# Nanobody variants against a gamma-glutamylcyclotransferase family protein

A loop tryptophan that rests against the nanobody's framework is the most distinctive residue of this site on a gamma-glutamylcyclotransferase family protein from Verrucomicrobiales. Every complex here is modelled, and every binding outcome is a prediction rather than a measurement.

Target sequence: MRLFVYGTLKRGLCNHGWMAGQQFIAEARTAPEYRMVDCGGYPGMFAVKLGGVSILGEIWEVDEAGRQKLDILEDVEGGEYALEPVQLMDDNDAAATDGVMEPVYTYIYKWTVVRMPDAGTDWRT

Starting nanobody: QLQLVESGGGLVQAGGSMRLSCAASGTAIINVVGWHRQAPGKQRELVANISSTFILYDDSVKGRFTISRDNTKNTVYLQMNSLKVEDTAVYYCAARAPDPARGGLILKYWGQGTQVTVSS

In silico complex, binder last:
Amino acid sequence: MRLFVYGTLKRGLCNHGWMAGQQFIAEARTAPEYRMVDCGGYPGMFAVKLGGVSILGEIWEVDEAGRQKLDILEDVEGGEYALEPVQLMDDNDAAATDGVMEPVYTYIYKWTVVRMPDAGTDWRT
Amino acid sequence: QLQLVESGGGLVQAGGSMRLSCAASGTAIINVVGWHRQAPGKQRELVANISSTFILYDDSVKGRFTISRDNTKNTVYLQMNSLKVEDTAVYYCAARAPDPARGGLILKYWGQGTQVTVSS
């Protein structure tokens, strides 16, 4: 599957080791339909109807075993994050669109973000 | 490695009060810590969450439960008042924290759970 990562899984960041054995595809950014907050030393991205920004991240090809490990890390069972399709900017690799593009997924933060600090567009820690 | 130990559970009558504790041992820094519960036949659900910048409650417990944190003891508390039979569940402590021995990798850690039973 194709996965968009925007947080601690990115190259050079603290949780990147969980991406071992997976394939980096490209740097990318979301459509301006998202916000990102600091969830206590790690980011959470979520879709918004208004006032969204374009979040910077990376696209990876992740196998089933890798996805299962990431689901545990993101606590998908407990509902903290959910794996959902992400809308990317149209300027990503337009030459690959000779047909229907495969969906790209991301871990969307599902808990309330009220009072969480804004984290901007580019998570760097 | 961070270890979480819950205590304070047991049997209580409806309308009563109970305080749960979650003691953390190992590395001292905890980013986010919270309480979850799982009733028989139901999915585990968030009860309350606390960090240095926010406190969150599930709507079903708002006004009855209070989460608090003592950073000097690495302990988080859940004060539960006006308990109802539907509060009966196994209560789990969970935390997200970096592990310096693993290059600062942020993990989610779970305690073993403590049973809370509210009788009518």
């Amino acid at each position: 599957m194709r996965l968009f990562v925007y947080g601690t899984l990115k190259r050079g960041l603290c949780n990147h080791g969980w991406m071992a054995g997976q394939q980096f595809i490209a740097e990318a950014r979301t459509a301006p339909e998202y916000r990102m907050v600091d969830c206590g030393g790690y980011p959470g991205m979520f879709a918004v109807k208004l006032g969204g920004v374009s979040i910077l991240g990376e696209i990876w090809e992740v196998d089933e075993a890798g996805r299962q490990k990431l689901d545990i890390l993101e606590d998908v069972e407990g509902g903290e994050y959910a794996l959902e399709p992400v809308q990317l900017m149209d300027d990503n690799d337009a030459a690959a669109t000779d047909g229907v593009m495969e969906p790209v997924y991301t871990y969307i933060y599902k808990w309330t973000v009220v009072r969480m600090p804004d984290a901007g567009t580019d998570w760097r820690t | 490695q961070l270890q979480l130990v819950e205590s304070g559970g047991g049997l209580v009558q409806a309308g009563g009060s109970m305080r749960l504790s979650c003691a953390a041992s190992g590395t001292a820094i905890i980013n986010v810590v919270g309480w979850h519960r799982q009733a028989p036949g139901k999915q585990r659900e968030l009860v309350a969450n606390i960090s240095s910048t926010f406190i969150l409650y599930d709507d079903s417990v708002k006004g009855r439960f209070t989460i608090s944190r003592d950073n000097t003891k690495n302990t988080v508390y859940l004060q539960m008042n006006s308990l109802k039979v539907e509060d009966t569940a196994v209560y789990y402590c969970a935390a997200r924290a970096p592990d310096p021995a693993r290059g600062g990798l942020i993990l989610k850690y779970w305690g073993q759970g403590t049973q809370v039973t509210v009788s009518s």

Numbering runs sequentially along each chain and follows no antibody scheme. The tryptophan is target Trp111, and the site also includes Tyr42 and the acidic Asp75 and Glu80. All changes are made in the binder, whose variable loops are CDR1, CDR2 and CDR3. Each design is built from, and compared with, the best design so far.

## Isoleucine 106 to glutamine

How does the starting design respond to changing isoleucine 106 to glutamine in CDR3?

It ranks worse, and isoleucine stays. Ile106 lies against target Cys14 while its backbone hydrogen-bonds to target Asn15. The variant cannot be placed reliably, so its contacts are unknown, but a polar amide may be a poor substitute for a branched hydrocarbon here.

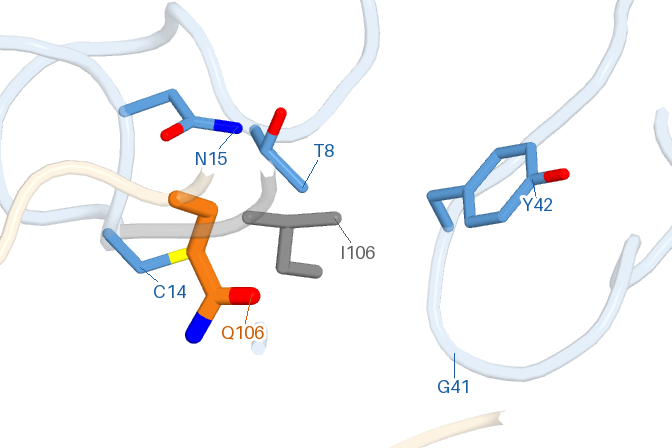
Isoleucine 106 to glutamine, with the old side chain gray, the new one orange, and target residues including Cys14, Asn15 and Tyr42 blue. These views use one predicted model apiece and draw its polar contacts as dashes; a bond that most other predictions lack is treated as absent in the text.

## Valine 32 to asparagine and arginine 96 to tyrosine

What follows from pairing valine 32 to asparagine in CDR1 with arginine 96 to tyrosine in CDR3?

Predicted binding is greatly reduced, and neither change is kept. Val32 touches target Gly40 and Tyr42. Arg96 rests on that same tyrosine, hydrogen-bonds to the backbone of target Leu73 and forms a salt bridge with target Glu80. The new complex is uncertain, and the loss cannot be assigned to either change alone.

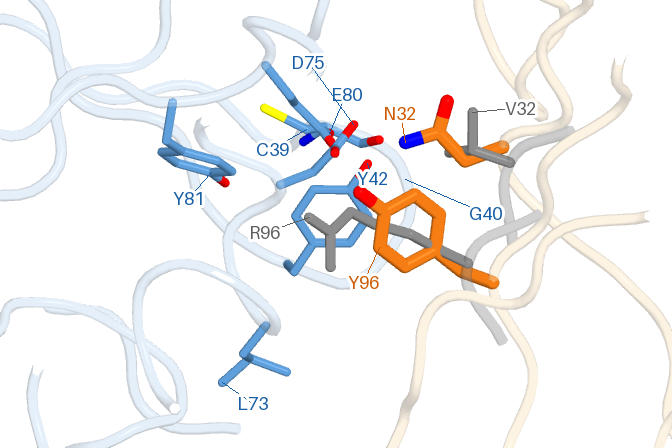
Valine 32 to asparagine and arginine 96 to tyrosine, overlaid on the earlier pose near target Gly40, Tyr42 and Glu80.

## Phenylalanine 54 to leucine

Where does changing phenylalanine 54 to leucine in CDR2 leave the design?

It ranks far worse, so phenylalanine remains. The ring sits against target Cys39 and Met116, whose sulfur-containing side chains are good partners for aromatics. No dependable structure emerges with leucine, which perhaps lacks the reach and flat face this patch needs.

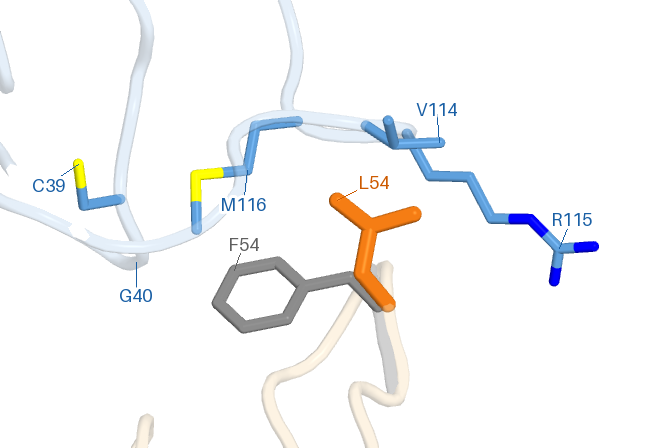
Phenylalanine 54 to leucine, overlaid on the earlier pose near target Cys39 and Met116.

## Asparagine 49 to valine

What does changing asparagine 49 to valine in CDR2 do?

By the model, the design is less likely to bind, and it is set aside. Asn49 only grazes target Trp111, and the variant's placement is unsure, so the contacts do not explain the loss.

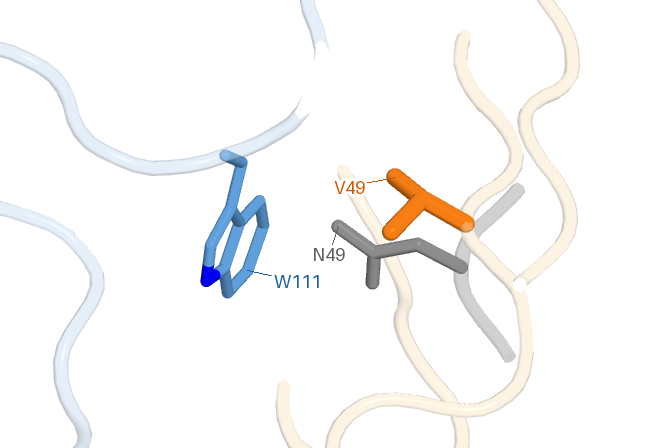
Asparagine 49 to valine, shown with target Trp111.

## Arginine 96 to threonine

How does a design with arginine 96 to threonine fare?

It ranks far worse and is dropped. Although the model offers no trustworthy complex, threonine is short and neutral. It cannot replace the salt bridge to target Glu80, and it probably falls short of the target's Leu73 backbone too.

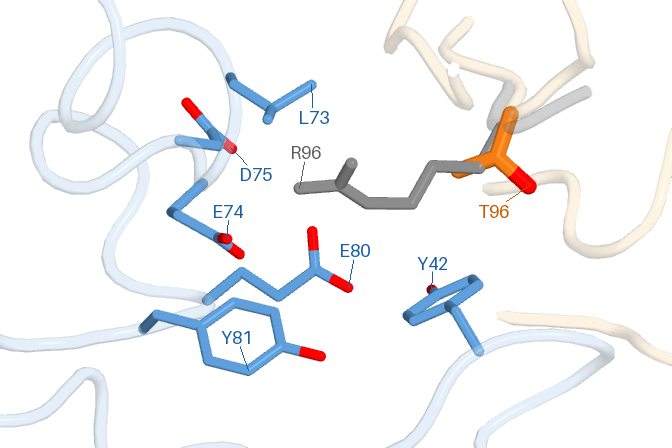
Arginine 96 to threonine, overlaid on the earlier pose near target Tyr42, Leu73 and Glu80.

## Isoleucine 106 to tryptophan

What is the effect of changing isoleucine 106 to tryptophan?

Predicted binding is reduced, and isoleucine is retained. Where tryptophan would sit is unclear, but its double ring may fit poorly into isoleucine's place beside target Cys14. Together with the glutamine result, this suggests that shape matters as well as hydrophobicity.

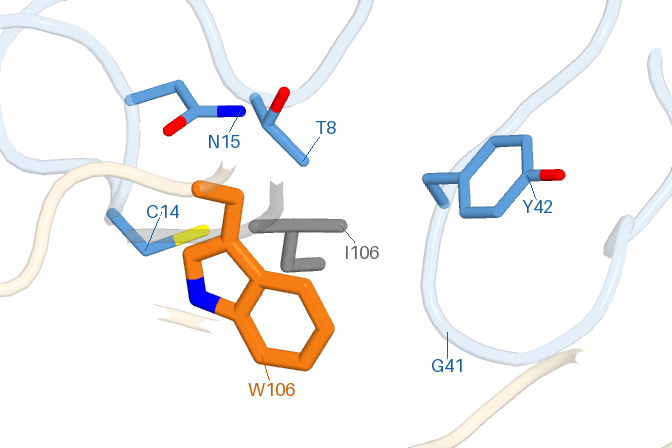
Isoleucine 106 to tryptophan, with target Cys14, Asn15 and Tyr42.

## Leucine 56 to tyrosine

How does the model judge leucine 56 to tyrosine in CDR2?

It finds the design far less likely to bind, so leucine stays. Leu56 leans on Thr112 in a target loop. The variant has no reliable binding position, which leaves crowding by the longer, rigid ring as only a possible cause.

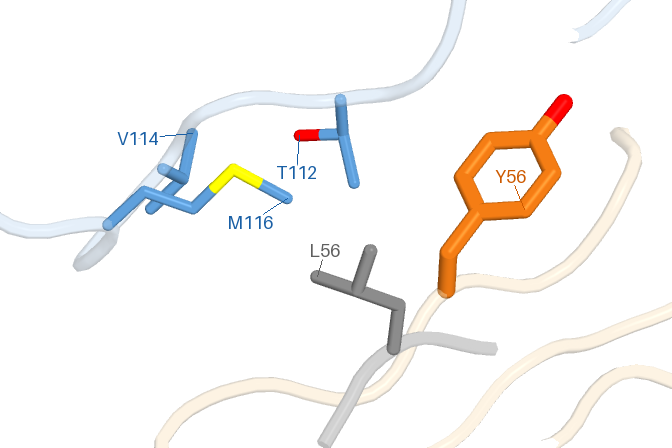
Leucine 56 to tyrosine, with target Thr112, Val114 and Met116.

## Arginine 96 to isoleucine

What comes of changing arginine 96 to isoleucine?

Predicted binding falls sharply, and the change is discarded. The new contacts cannot be read with confidence. Isoleucine could in principle offer nonpolar surface to target Tyr42, but its side chain cannot bond to target Leu73 or Glu80 as arginine's does, which likely matters.

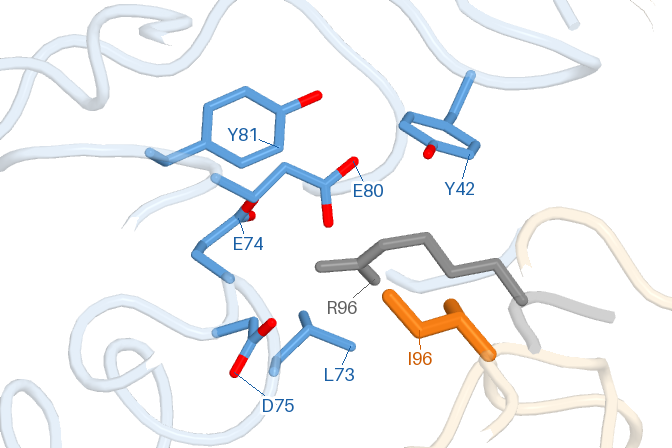
Arginine 96 to isoleucine, with target Tyr42, Leu73 and Glu80.

## Phenylalanine 54 to tryptophan and leucine 105 to valine

What happens when phenylalanine 54 to tryptophan in CDR2 accompanies leucine 105 to valine in CDR3?

The design ranks far better and becomes the best design so far. Where Phe54 meets target Cys39 and Met116, Trp54 lies against Met116. Leu105 presses on target Asn15 and Trp18, whereas Val105 only brushes them and Cys14. Binder Val32 also loses target Gly40, and binder Ile106 loses target Cys14.

These thinner contacts do not account for the gain. The broader ring may suit methionine, or the smaller valine may ease the fit of CDR3, but neither change is tested alone.

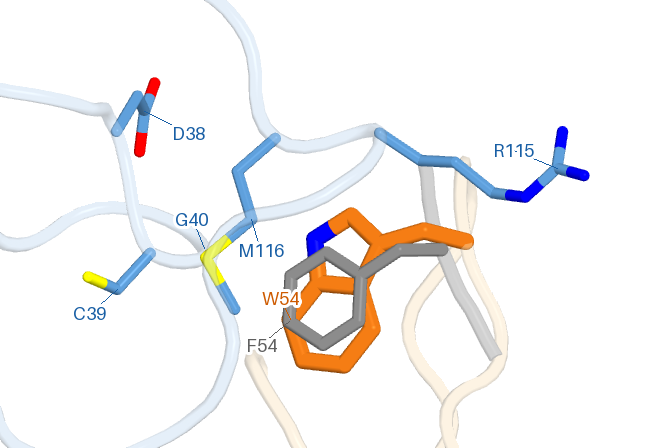
Phenylalanine 54 to tryptophan, with target Cys39, Arg115 and Met116.

## Leucine 56 to isoleucine

With Trp54 and Val105 carried forward, how does leucine 56 to isoleucine compare?

Predicted binding is essentially unchanged, and the best design so far keeps leucine. Both side chains rest against target Thr112. Their matching size and nonpolar character may explain why this swap is tolerated where tyrosine is not.

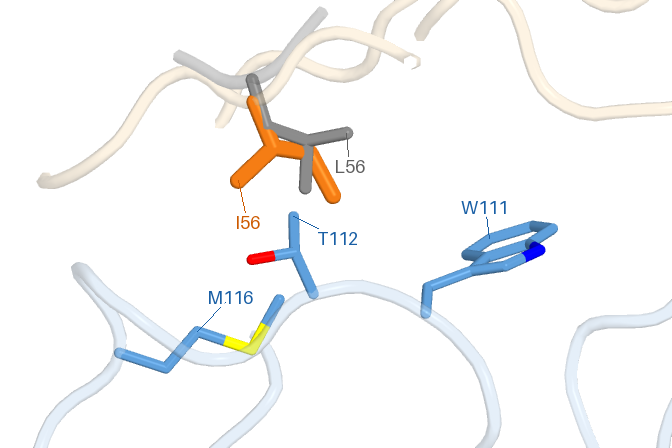
Leucine 56 to isoleucine, with target Trp111, Thr112 and Met116.

## Tryptophan 54 to phenylalanine and isoleucine 106 to tyrosine

Where does a design combining tryptophan 54 to phenylalanine and isoleucine 106 to tyrosine rank?

It ranks far worse, and both changes are dropped. Beforehand, Trp54 touches target Met116 and the Ile106 backbone bonds to target Asn15; afterwards, the arrangement is uncertain. The smaller ring at 54, the bulkier residue at 106, or both could be responsible.

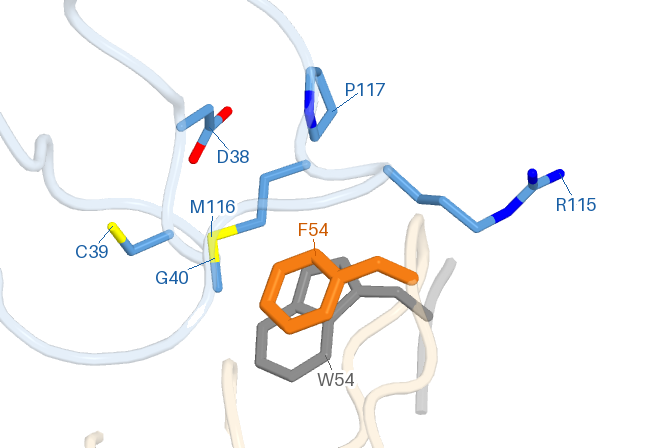
Tryptophan 54 to phenylalanine, with target Cys39, Arg115 and Met116.

## Asparagine 31 to tyrosine

What does changing asparagine 31 to tyrosine in CDR1 do?

Predicted binding is improved, and the change is carried forward. Asn31 hydrogen-bonds to the backbone of target Gly40, while Tyr31 instead lies against Gly40 and Gly41. Glycines leave the backbone exposed, which plausibly gives a flat ring a surface to cover. Contacts gained elsewhere may contribute: binder Leu56 reaches target Trp111, and binder Ile106 meets target Cys14 and Tyr42.

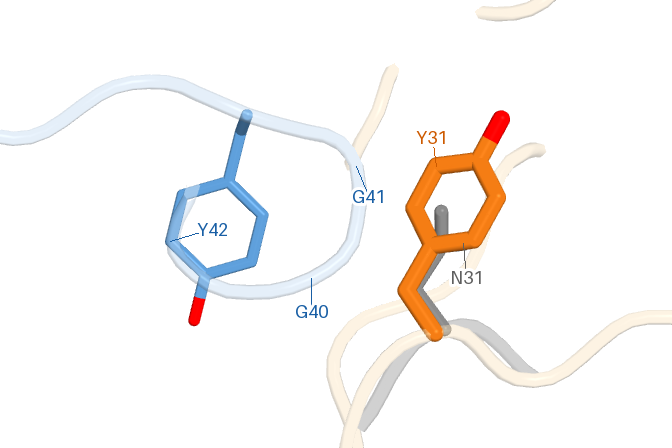
Asparagine 31 to tyrosine, with target Gly40, Gly41 and Tyr42.

## Proline 98 to arginine

How does the model judge proline 98 to arginine in CDR3?

It finds the design more likely to bind, and Arg98 joins the best design so far. Neither residue keeps a consistent hold on the target, so contacts give no explanation. Altered loop flexibility or longer-range attraction to the site's acidic residues is conceivable.

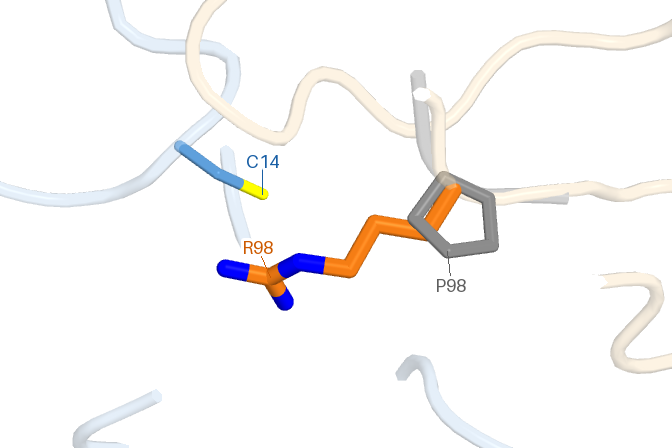
Proline 98 to arginine, shown with target Cys14.

## Isoleucine 106 to glycine

What follows from changing isoleucine 106 to glycine?

The design ranks far worse, so isoleucine stays. Ile106 nestles against target Cys14 and Tyr42 and bonds through its backbone to Asn15, while Gly106 merely skims target Leu73. The backbone bond to Asn15 passes to binder Val105.

Farther away, binder Val32 loses target Tyr42, binder Trp54 loses target Val113, and binder Leu56 slips from target Trp111 to Thr112. Isoleucine's side chain thus seems to help seat the whole nanobody.

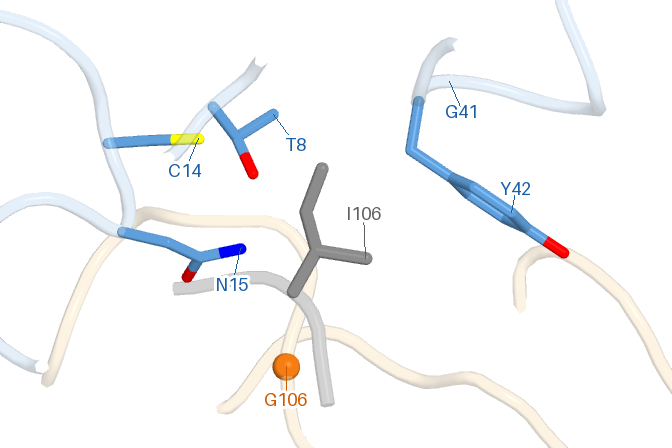
Isoleucine 106 to glycine, with target Cys14, Asn15 and Tyr42.

## Leucine 56 to valine and lysine 108 to arginine

How does leucine 56 to valine in CDR2 fare alongside lysine 108 to arginine in CDR3?

Predicted binding is reduced, and neither change is kept. Leu56 touches target Trp111 and Val113, whereas Val56 touches Thr112. Arg108 preserves lysine's salt bridges to target Asp75 and Glu80 and adds contact with Trp111. Meanwhile, binder Trp54 trades target Val113 for Arg115, and binder Val32 regains target Gly40. The shorter valine may fill its patch less well, but its effect cannot be separated from arginine's.

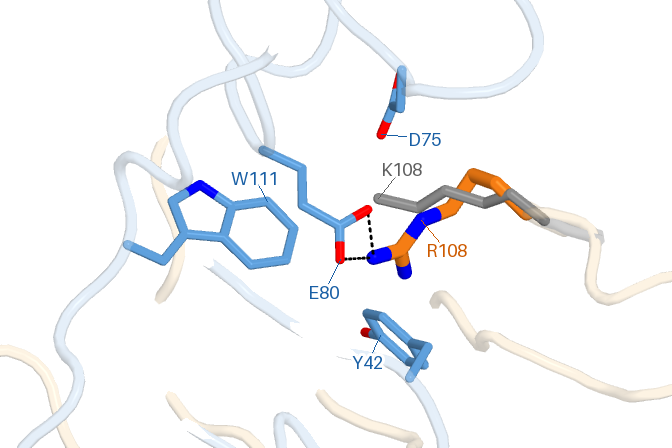
Lysine 108 to arginine, with target Asp75, Glu80 and Trp111.

## Arginine 96 to tryptophan

What is the effect of changing arginine 96 to tryptophan?

By the model, the design is far less likely to bind, and arginine remains. No convincing complex shows what becomes of the contacts with target Tyr42, Leu73 and Glu80. Small, branched and aromatic replacements all fare badly, which suggests that arginine's charge and hydrogen bonding are what count.

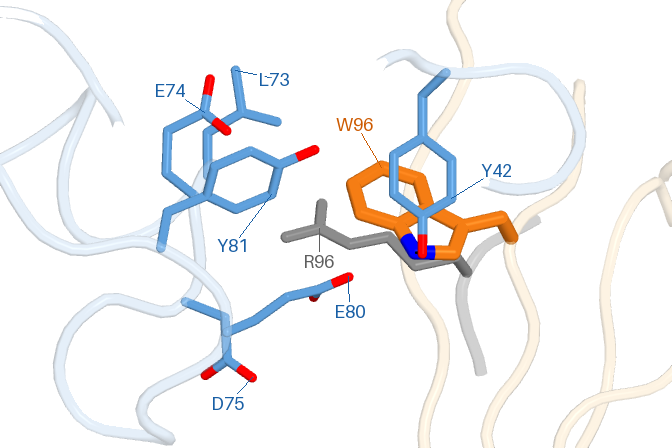
Arginine 96 to tryptophan, with target Tyr42, Leu73 and Glu80.

## The design and its target

The best design overall ranks far better than the start, and its interface is predicted with confidence. It carries asparagine 31 to tyrosine, phenylalanine 54 to tryptophan, proline 98 to arginine and leucine 105 to valine.

Its sequence: QLQLVESGGGLVQAGGSMRLSCAASGTAIIYVVGWHRQAPGKQRELVANISSTWILYDDSVKGRFTISRDNTKNTVYLQMNSLKVEDTAVYYCAARARDPARGGVILKYWGQGTQVTVSS

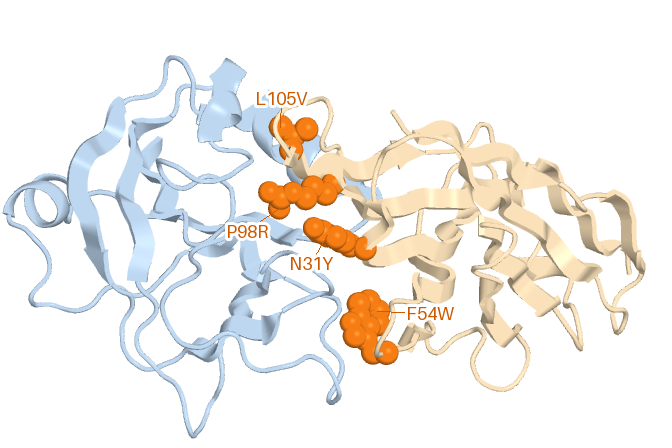
The whole final complex, with the target pale blue, the binder pale orange and side chains that differ from the start as orange spheres.

The predictions favor positive charge facing the target's acidic patch. Binder Arg96 ties together target Tyr42, Leu73 and Glu80, and every design replacing it ranks far worse. Binder Lys108 pairs with target Asp75 and Glu80, and framework Arg44 with Asp75, though neither is tested alone.

Around these charges, the model prefers well-fitted rings and hydrocarbons. It favors tyrosine at 31 against target Gly40 and Gly41, and an aromatic at 54 against target Cys39, Val113 and Met116, best as tryptophan accompanied by Val105. Position 56 suits leucine or isoleucine beside the target's Trp111 loop, and 106 suits isoleucine against target Cys14 and Tyr42. Arg98 helps without a lasting contact. Binder His36 and Leu46 on target Trp111, and binder Leu107 on target Trp18, complete the interface but are never varied.

The predictions argue against a neutral residue at 96, leucine at 54, tyrosine at 56, valine at 49, and a polar, oversized or absent side chain at 106.